# Mutating an antibody Fv against an Acidianus oxidoreductase

The target was an oxidoreductase from Acidianus, possibly a single domain of it.

Target sequence: MELIITLEGSSENPNIKIGDQTITAKEAYNKGPLYAFYISIPHCILMITNEILNRENKAFDFKIVAKYKLKEDIAYFGNFVIDHIDIDIISNYDSEYLKNLIEIIKSQCPIYLSLSDKININYSST

Starting Fv, numbered sequentially along its heavy (H:) and light (L:) chains: VH: EVKLLESGGGLVKPGGSLKLSCTASGIKEEGLYDSWVRQIPEKRLEWVASIRGDEEPEYPDSVAGRFTISRDNVRNILYLQMSSLRSEDTALYYCARASAFIYWGQGTLVTVSS VL: DIVMTQAAFSNPVTLGTSASISCRSTKSAENPQGFSYLYWYLQKPGQSPQLLIYQLIFYNSGVPNRFSSSGSGTDFTLRISRVEAEDVGVYYCAQGLEIPPTFGGGTKLEIK

A model of the two together, with the target as the first chain:
């Protein structure tokens, strides 16, 4: 099973795409704890990315695709738990820059540091 | 690739018995929520039995006491033992594996008729 | 038992246009924390059912991005943008909040 969440736009209030639906991060956080849990992971990575780019005085132009791979683990019908999360950081920066950026994110992101065995971070240079 | 294949359906008189089998290949996880779901053609789907690991099987009231789900973990075969069959049990019986019925077989037809 | 209700037929659609399929439950499919135990299945002609969407917002692997699910409480909608010929079949909603899990009667999607 797989859930795909796409974030783009500003780091503070990105647009969140789930299926055919697009809402802002602020609207998504108001939908309840399940939405907040799933969007907060890529959202934190997006915000850390913006912080790194600002420290380097570089333009922030990033899109994040988070793929949640789910497995069955519970007594309730249709209940699933996260097996792992694949994060793809998409930007027009070159591959060498994005590769180095990801290593910085991995060293500084509290979400990644807390969940590192479940989160894989990759990049796509456009 | 996950593949499920049901067998054991057929024609039976009211009060009779049948044992359905479902063979599976390509499933890597153990302890999945394994189920039987039935369908009368052009009618709704109805859940009829589930089993998960060593937990007690679950049944709806419509089949409780008449149907028994079981699993051979070594051969990866799911069974449905049906007894005291009624005309209302006439349906296409699907093997459905994993909790949200992620994997489905092609079904085996059970006809209960005088 | 929670009864799931669907219209037996959708309005026939032209290829490439959008379609919507409604589902209603007699009781909320949400638990107290707001988690929806709502599922959508497609049964194509001559095939077994296939899972499209689970727990309202999770899409099964390989489901095209033209499918979307929305709703809350007792009212749910499956939307298909840019309908293709392969989308023809019967769409079932189901709830998994309470045992027994129950299915709607199905809605047949037709191309005109």
């Amino acid at each position: 099973m797989e859930l795909i969440i796409t974030l783009e736009g500003s780091s503070e209030n990105p647009n969140i795409k789930i299926g055919d639906q697009t809402i802002t991060a602020k609207e998504a956080y108001n939908k309840g704890p399940l939405y907040a849990f799933y969007i907060s992971i890529p959202h934190c990575i997006l915000m850390i990315t913006n912080e790194i780019l600002n420290r380097e005085n570089k333009a922030f132009d990033f899109k994040i695709v988070a793929k949640y791979k789910l497995k069955e683990d519970i007594a309730y019908f249709g209940n699933f738990v996260i097996d792992h999360i694949d994060i793809d950081i998409i930007s027009n920066y070159d591959s060498e820059y994005l590769k180095n950026l990801i290593e910085i994110i991995k060293s500084q992101c509290p979400i990644y540091l807390s969940l590192s065995d479940k989160i894989n971070i990759n990049y796509s240079s456009t | 690739e996950v593949k499920l294949l049901e067998s054991g359906g057929g024609l039976v008189k009211p009060g009779g018995s049948l044992k359905l089998s479902c063979t599976a290949s390509g499933i890597k996880e153990e302890g999945l929520y394994d189920s039987w779901v039935r369908q009368i053609p052009e009618k709704r789907l109805e859940w009829v039995a589930s089993i998960r690991g060593d937990e007690e099987p679950e049944y709806p009231d419509s089949v409780a006491g008449r149907f028994t789900i079981s699993r051979d973990n070594v051969r990866n075969i799911l069974y449905l033992q049906m007894s005291s069959l009624r005309s209302e049990d006439t349906a296409l019986y699907y093997c459905a594996r994993a909790s949200a019925f992620i994997y489905w077989g092609q079904g085996t037809l059970v006809t209960v008729s005088s | 038992d929670i009864v799931m209700t669907q219209a037996a037929f959708s309005n026939p659609v032209t290829l490439g246009t959008s379609a919507s399929i409604s589902c209603r439950s007699t009781k909320s499919a949400e638990n107290p924390q707001g988690f929806s135990y709502l599922y959508w299945y497609l049964q194509k002609p001559g095939q077994s059912p296939q899972l499209l969407i689970y727990q309202l917002i999770f899409y099964n692997s390989g489901v095209p991005n033209r499918f979307s699910s929305s709703g809350s409480g007792t009212d749910f909608t499956l939307r298909i943008s840019r309908v293709e010929a392969e989308d023809v079949g019967v769409y079932y909603c189901a709830q998994g909040l309470e045992i027994p899990p129950t299915f709607g009667g199905g809605t047949k999607l037709e191309i005109k």

All structures and effects on binding described here were predicted by computation, not measured.

## Round 1

H:Ser99Met and L:Asn60Asp together ranked worse than the starting design. H:Ser99, in CDR-H3, had hydrogen-bonded to the backbone of target Gly78 (target residues carry no prefix), while L:Asn60 in CDR-L2 only grazed Met1. Methionine lacks serine's hydroxyl, but the variant could not be placed reliably on the target, leaving the cause unresolved.

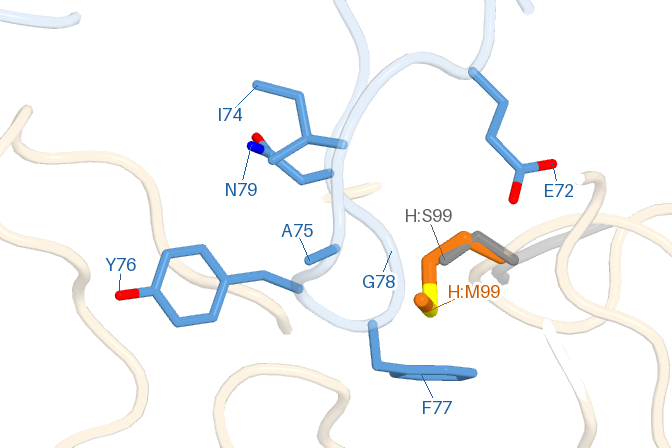
H:Ser99Met overlaid on the earlier design's pose near Glu72 and Ile74 to Asn79, with the old side chain gray, the new one orange and target residues blue. Each close-up shows one of several predicted models, with close polar atoms joined by dashes; the text follows the consensus of the predictions, so the two can differ.

## Round 2

L:Pro101Tyr in CDR-L3 left predicted binding essentially unchanged and was not kept. Tyrosine lay against Phe77, as proline had, so the larger ring found no new partner. Added packing elsewhere, on Tyr76, Gly78 and Phe80, brought no net benefit.

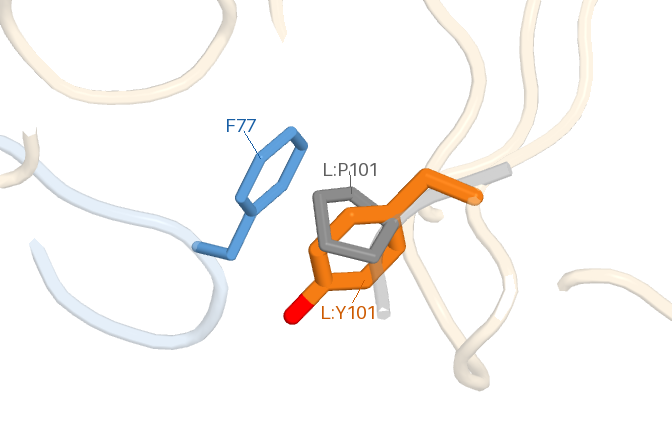
L:Pro101Tyr beside target Phe77.

## Round 3

With H:Ala100Gln and H:Phe101Leu in CDR-H3, predicted binding was weaker. H:Ala100 had sat at the edge of Phe77 and Gly78, and H:Phe101 had packed against Phe77. Glutamine may have crowded this loop, although without a dependable pose neither mutation could be singled out.

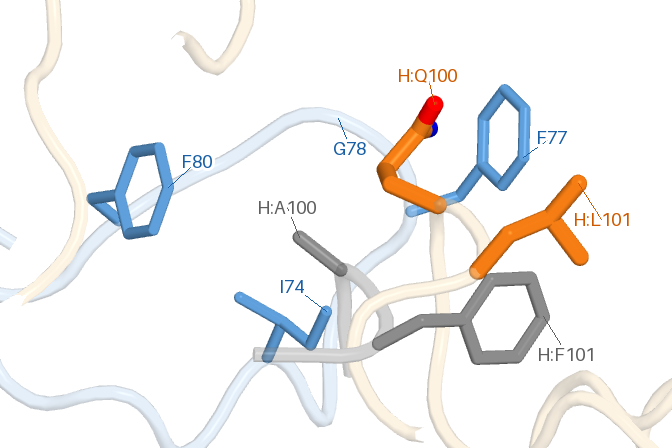
H:Ala100Gln and H:Phe101Leu with target Ile74, Phe77, Gly78 and Phe80.

## Round 4

The modelled interface improved with H:Gly31Lys, L:Phe35Ser and L:Ile57Tyr, and this variant became the best design so far. In CDR-L2, L:Ile57 had packed only on Tyr35. Tyrosine kept that contact, reached Leu3, Ile18 and Gly19, and hydrogen-bonded to Gln21, a plausible fit for a large ring with a polar tip.

In CDR-L1, L:Ser35 gave up most of the phenylalanine's packing on Leu34, while nearby L:Gln33 gained a backbone hydrogen bond with that residue. Neither H:Gly31 nor H:Lys31 touched the target consistently, though their CDR-H1 neighbours H:Glu29 and H:Leu32 now met Asp73. No mutation's contribution was isolated.

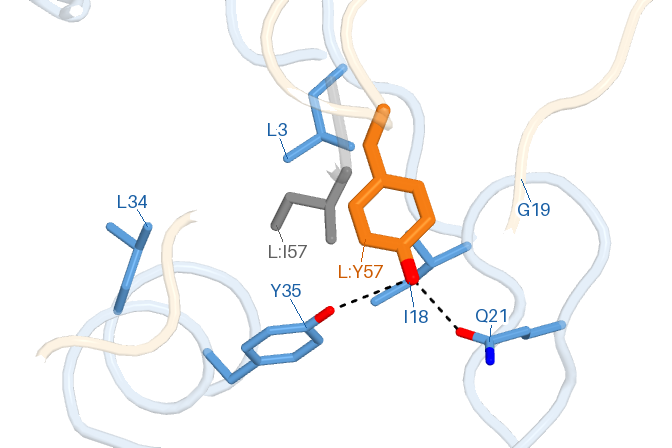
L:Ile57Tyr among target Leu3, Ile18, Gly19, Gln21, Leu34 and Tyr35.

## Round 5

L:Gly34Asn in CDR-L1 ranked level with the best design so far and was set aside. Glycine had only brushed Lys31 and Tyr35, whereas asparagine hydrogen-bonded to the Lys31 backbone. That gain may have been cancelled by the loss of backbone bonds from L:Gln33 to Leu34 and from L:Ser69 to Asp20.

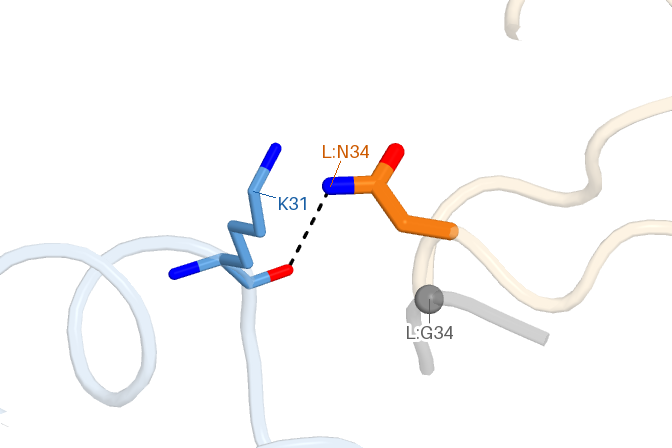
L:Gly34Asn next to target Lys31.

## Round 6

H:Ser99Leu and H:Phe101Glu made no appreciable difference to predicted binding and were not adopted. Serine had packed on Ile74 and bonded to the backbones of Tyr76 and Gly78; leucine instead packed along Glu72 to Ala75. Glutamate kept little of the phenylalanine's contact with Phe77. Broader packing, and relief of a like-charge approach between H:Glu29 and Asp73, may have offset these losses.

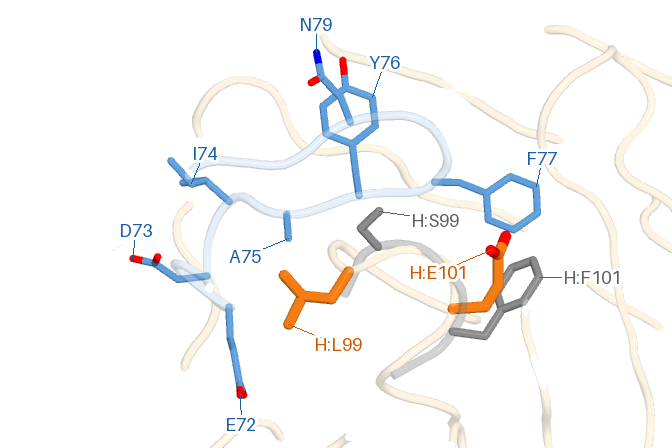
H:Ser99Leu and H:Phe101Glu with target Glu72 to Phe77 and Asn79.

## Round 7

Combining L:Gly34Met and L:Tyr39Gln in CDR-L1 weakened predicted binding. L:Gly34 had made only glancing contacts, but L:Tyr39 had both packed on Gly78 and hydrogen-bonded to its backbone. No trustworthy pose emerged. The shorter glutamine may have failed to reach Gly78, though methionine could also have been responsible.

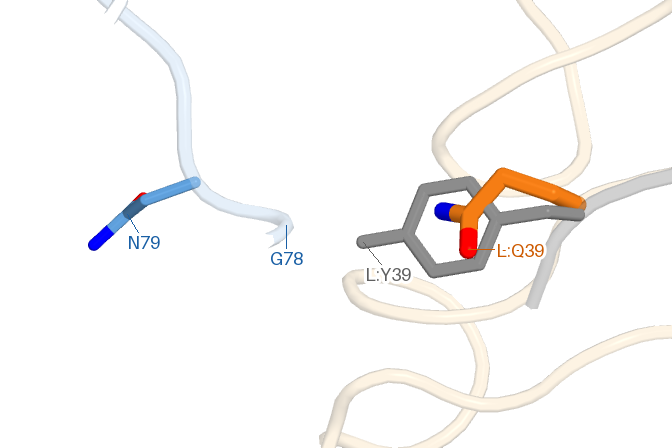
L:Tyr39Gln overlaid on the earlier design's pose near target Gly78 and Asn79.

## Round 8

H:Tyr103Phe, L:Tyr54Leu and L:Tyr57Thr jointly ranked worse. H:Tyr103 in CDR-H3 had hydrogen-bonded to Glu72. Framework residue L:Tyr54 had packed on Met1, Leu70, Gly78 and Asn79 and bonded to the Asn79 backbone, while L:Tyr57 had spanned the patch around Ile18 and Gln21. The variant's placement was uncertain, but removing these hydroxyls and the light-chain rings at once probably cost too much.

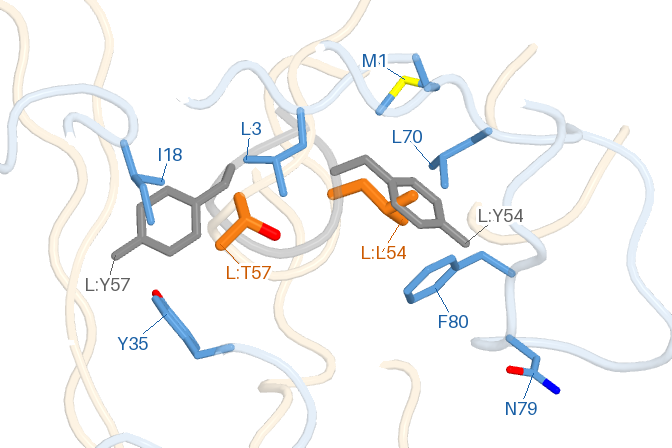
L:Tyr57Thr and L:Tyr54Leu with target Met1, Leu3, Ile18, Tyr35, Leu70, Asn79 and Phe80.

## Round 9

Predicted binding held steady with L:Tyr37Val in CDR-L1, which was not retained. Valine packed on Gly78 as tyrosine had, suggesting that this contact did not require a ring. H:Ala100 lost its packing on Phe77, and L:Ser69 its bond with Asp20, at no evident cost.

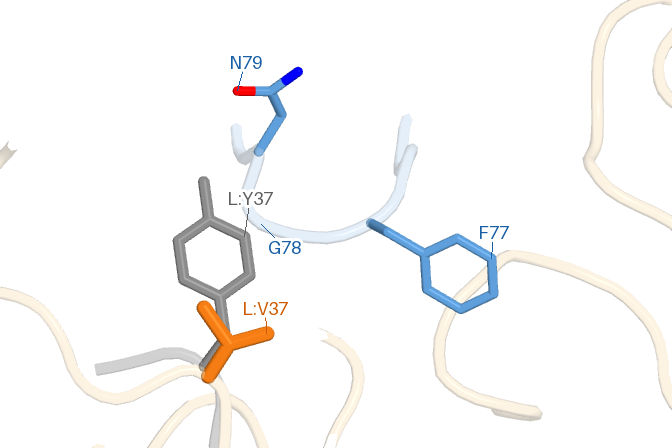
L:Tyr37Val near target Phe77, Gly78 and Asn79.

## Round 10

L:Tyr54Trp neither improved nor degraded the modelled interface, so tyrosine stayed. Tryptophan still packed on Met1 and Gly78, exchanged Leu70 and Asn79 for Glu72 and Phe80, and hydrogen-bonded to the backbone of Gly78 instead of Asn79. Either aromatic hydrogen-bond donor appeared to suit this site.

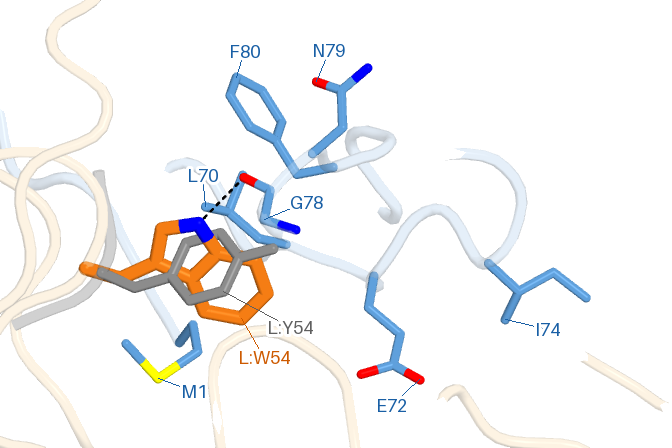
L:Tyr54Trp among target Met1, Leu70, Glu72, Ile74, Gly78, Asn79 and Phe80.

## Round 11

H:Tyr33Gln in CDR-H1 ranked about the same and was dropped. Tyrosine had packed on Phe77, whereas glutamine lay against Tyr76, and H:Ser99 gained packing on Ala75 and Tyr76. Contacts seemed to be redistributed along the target loop without net gain.

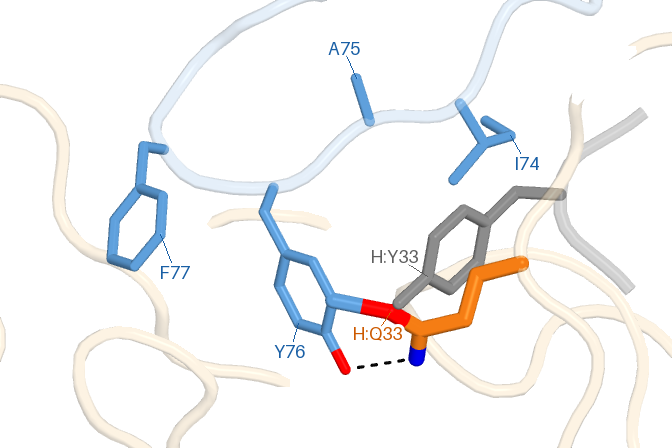
H:Tyr33Gln beside target Ile74 to Phe77.

## Round 12

L:Phe58Ile and L:Tyr59Met in CDR-L2 gave stronger predicted binding, and both were carried forward. Isoleucine retained the phenylalanine's packing on Glu2, Leu3 and Leu70, lost Tyr38 and Ile82, and added Met1. L:Met59 preserved the backbone hydrogen bond with Glu2, which needs no particular side chain, and L:Ser61 gained a bond to the Met1 backbone.

The slimmer pair may have let CDR-L2 settle against the target's N-terminal strand. This apparently outweighed lost heavy-chain contacts with Asp73 and Tyr76.

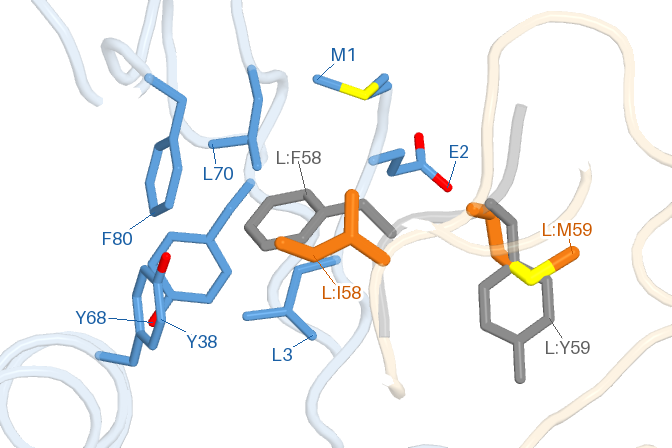
L:Phe58Ile and L:Tyr59Met with target Met1, Glu2, Leu3, Tyr38, Tyr68, Leu70 and Phe80.

## Round 13

L:Ser35Ala in CDR-L1 ranked better and became the best design so far. Alanine, like serine, made only marginal contact with Leu34, so the local contacts did not explain the result. The gains were in the heavy chain: H:Leu32 packed on Ile74, and H:Tyr33 formed a backbone hydrogen bond with Ile74 and packed on Ala75. A small shift of the whole Fv might have been responsible.

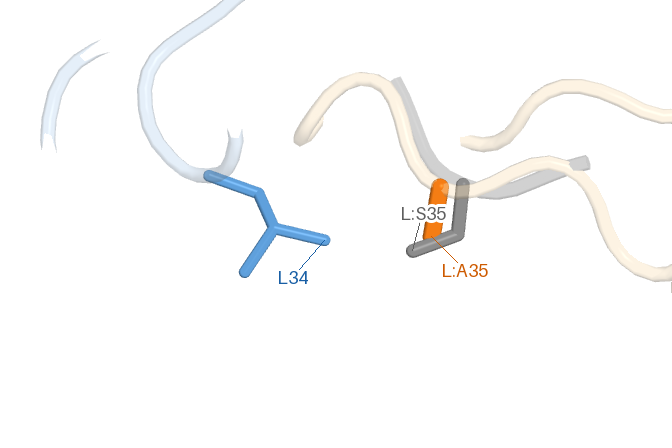
L:Ser35Ala next to target Leu34.

## Round 14

The modelled interface was comparable after H:Ala98Asn and H:Ala100Ser in CDR-H3, and neither was kept. H:Asn98 traded packing on Ile74 for hydrogen bonds to Glu72 and the Gly78 backbone. H:Ser100 lost the alanine's contact with Phe77, and H:Tyr33 lost its hold on Ile74, Ala75 and Phe77. The new bonds, with added packing on Tyr76 and Phe80, seemed only to balance these losses.

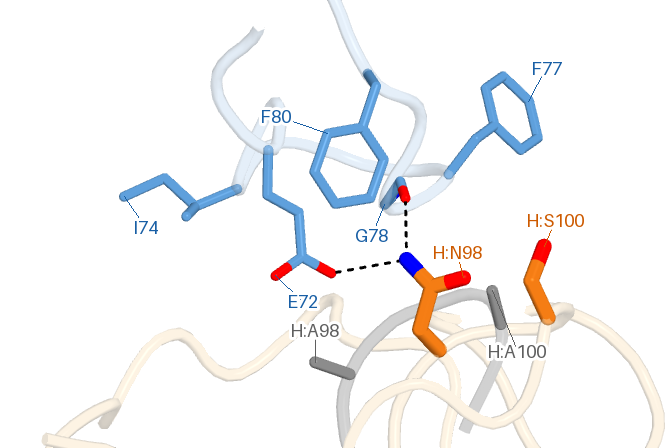
H:Ala98Asn and H:Ala100Ser with target Glu72, Ile74, Phe77, Gly78 and Phe80.

## Round 15

The modelled interface deteriorated with L:Gln33Leu in CDR-L1. Leucine kept the backbone hydrogen bond with Leu34 but lost glutamine's packing on Pro33, perhaps because its shorter, branched side chain fitted that helical surface poorly. H:Glu29, H:Leu32 and H:Tyr33 also lost their contacts with Ile74.

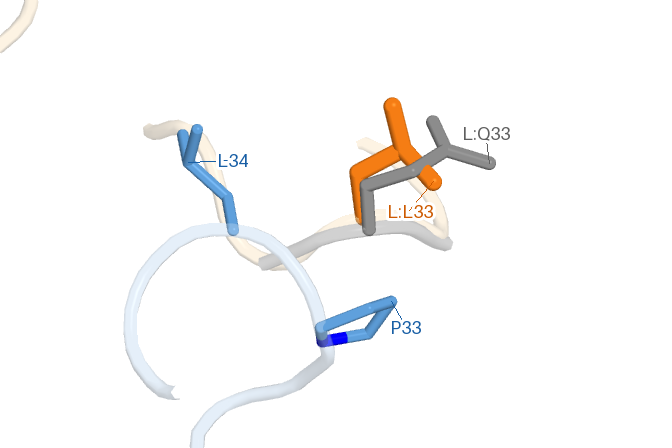
L:Gln33Leu near target Pro33 and Leu34.

## Best design and target preferences

The best design came from round 13 and carried H:Gly31Lys, L:Phe35Ala, L:Ile57Tyr, L:Phe58Ile and L:Tyr59Met. It ranked far better than the start, although its predicted interface was only moderately confident.

Final sequence: VH: EVKLLESGGGLVKPGGSLKLSCTASGIKEEKLYDSWVRQIPEKRLEWVASIRGDEEPEYPDSVAGRFTISRDNVRNILYLQMSSLRSEDTALYYCARASAFIYWGQGTLVTVSS VL: DIVMTQAAFSNPVTLGTSASISCRSTKSAENPQGASYLYWYLQKPGQSPQLLIYQLYIMNSGVPNRFSSSGSGTDFTLRISRVEAEDVGVYYCAQGLEIPPTFGGGTKLEIK

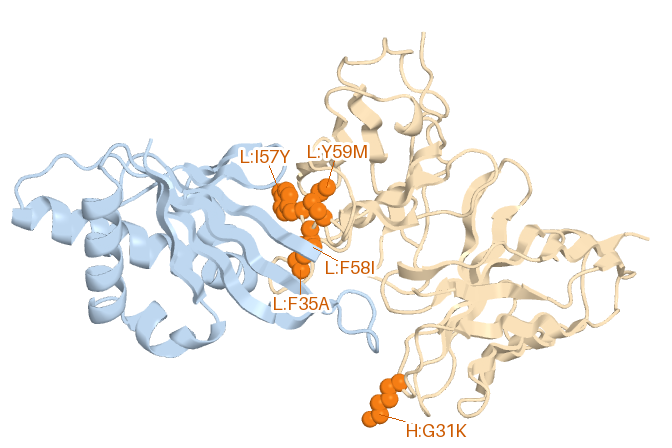
The final complex, with the target pale blue, the binder pale orange and side chains that differ from the start as orange spheres.

The predictions favored a binder that combined packing with hydrogen bonds to the target's backbone. On the N-terminal strand and Leu70, they favored a compact hydrophobic L:Ile58 paired with L:Met59, whose backbone bonded to Glu2. Around Ile18, Gln21 and Tyr35, the preferred residue was L:Tyr57, offering both a ring and a hydroxyl. These preferences came from combined mutations and remained inferences. Nearby, light-chain framework residues covered Asp20, with L:Arg79 forming a salt bridge.

At the Pro33–Leu34 helix, the models preferred glutamine over leucine at L:33 and alanine over serine at L:35. The loop from Asp73 to Asn79 was held by CDR-H1, CDR-H3, L:Tyr39, L:Gln55 and an aromatic donor at L:54, either tyrosine or tryptophan. Positions L:37, L:101 and H:33 tolerated the substitutions tried.

The predictions argued against stripping tyrosines from L:54, L:57 and H:103 together and, less directly, against replacing L:Tyr39 or enlarging H:Ala100 to glutamine. They also gave no reward for new hydrogen bonds that came at the expense of existing contacts.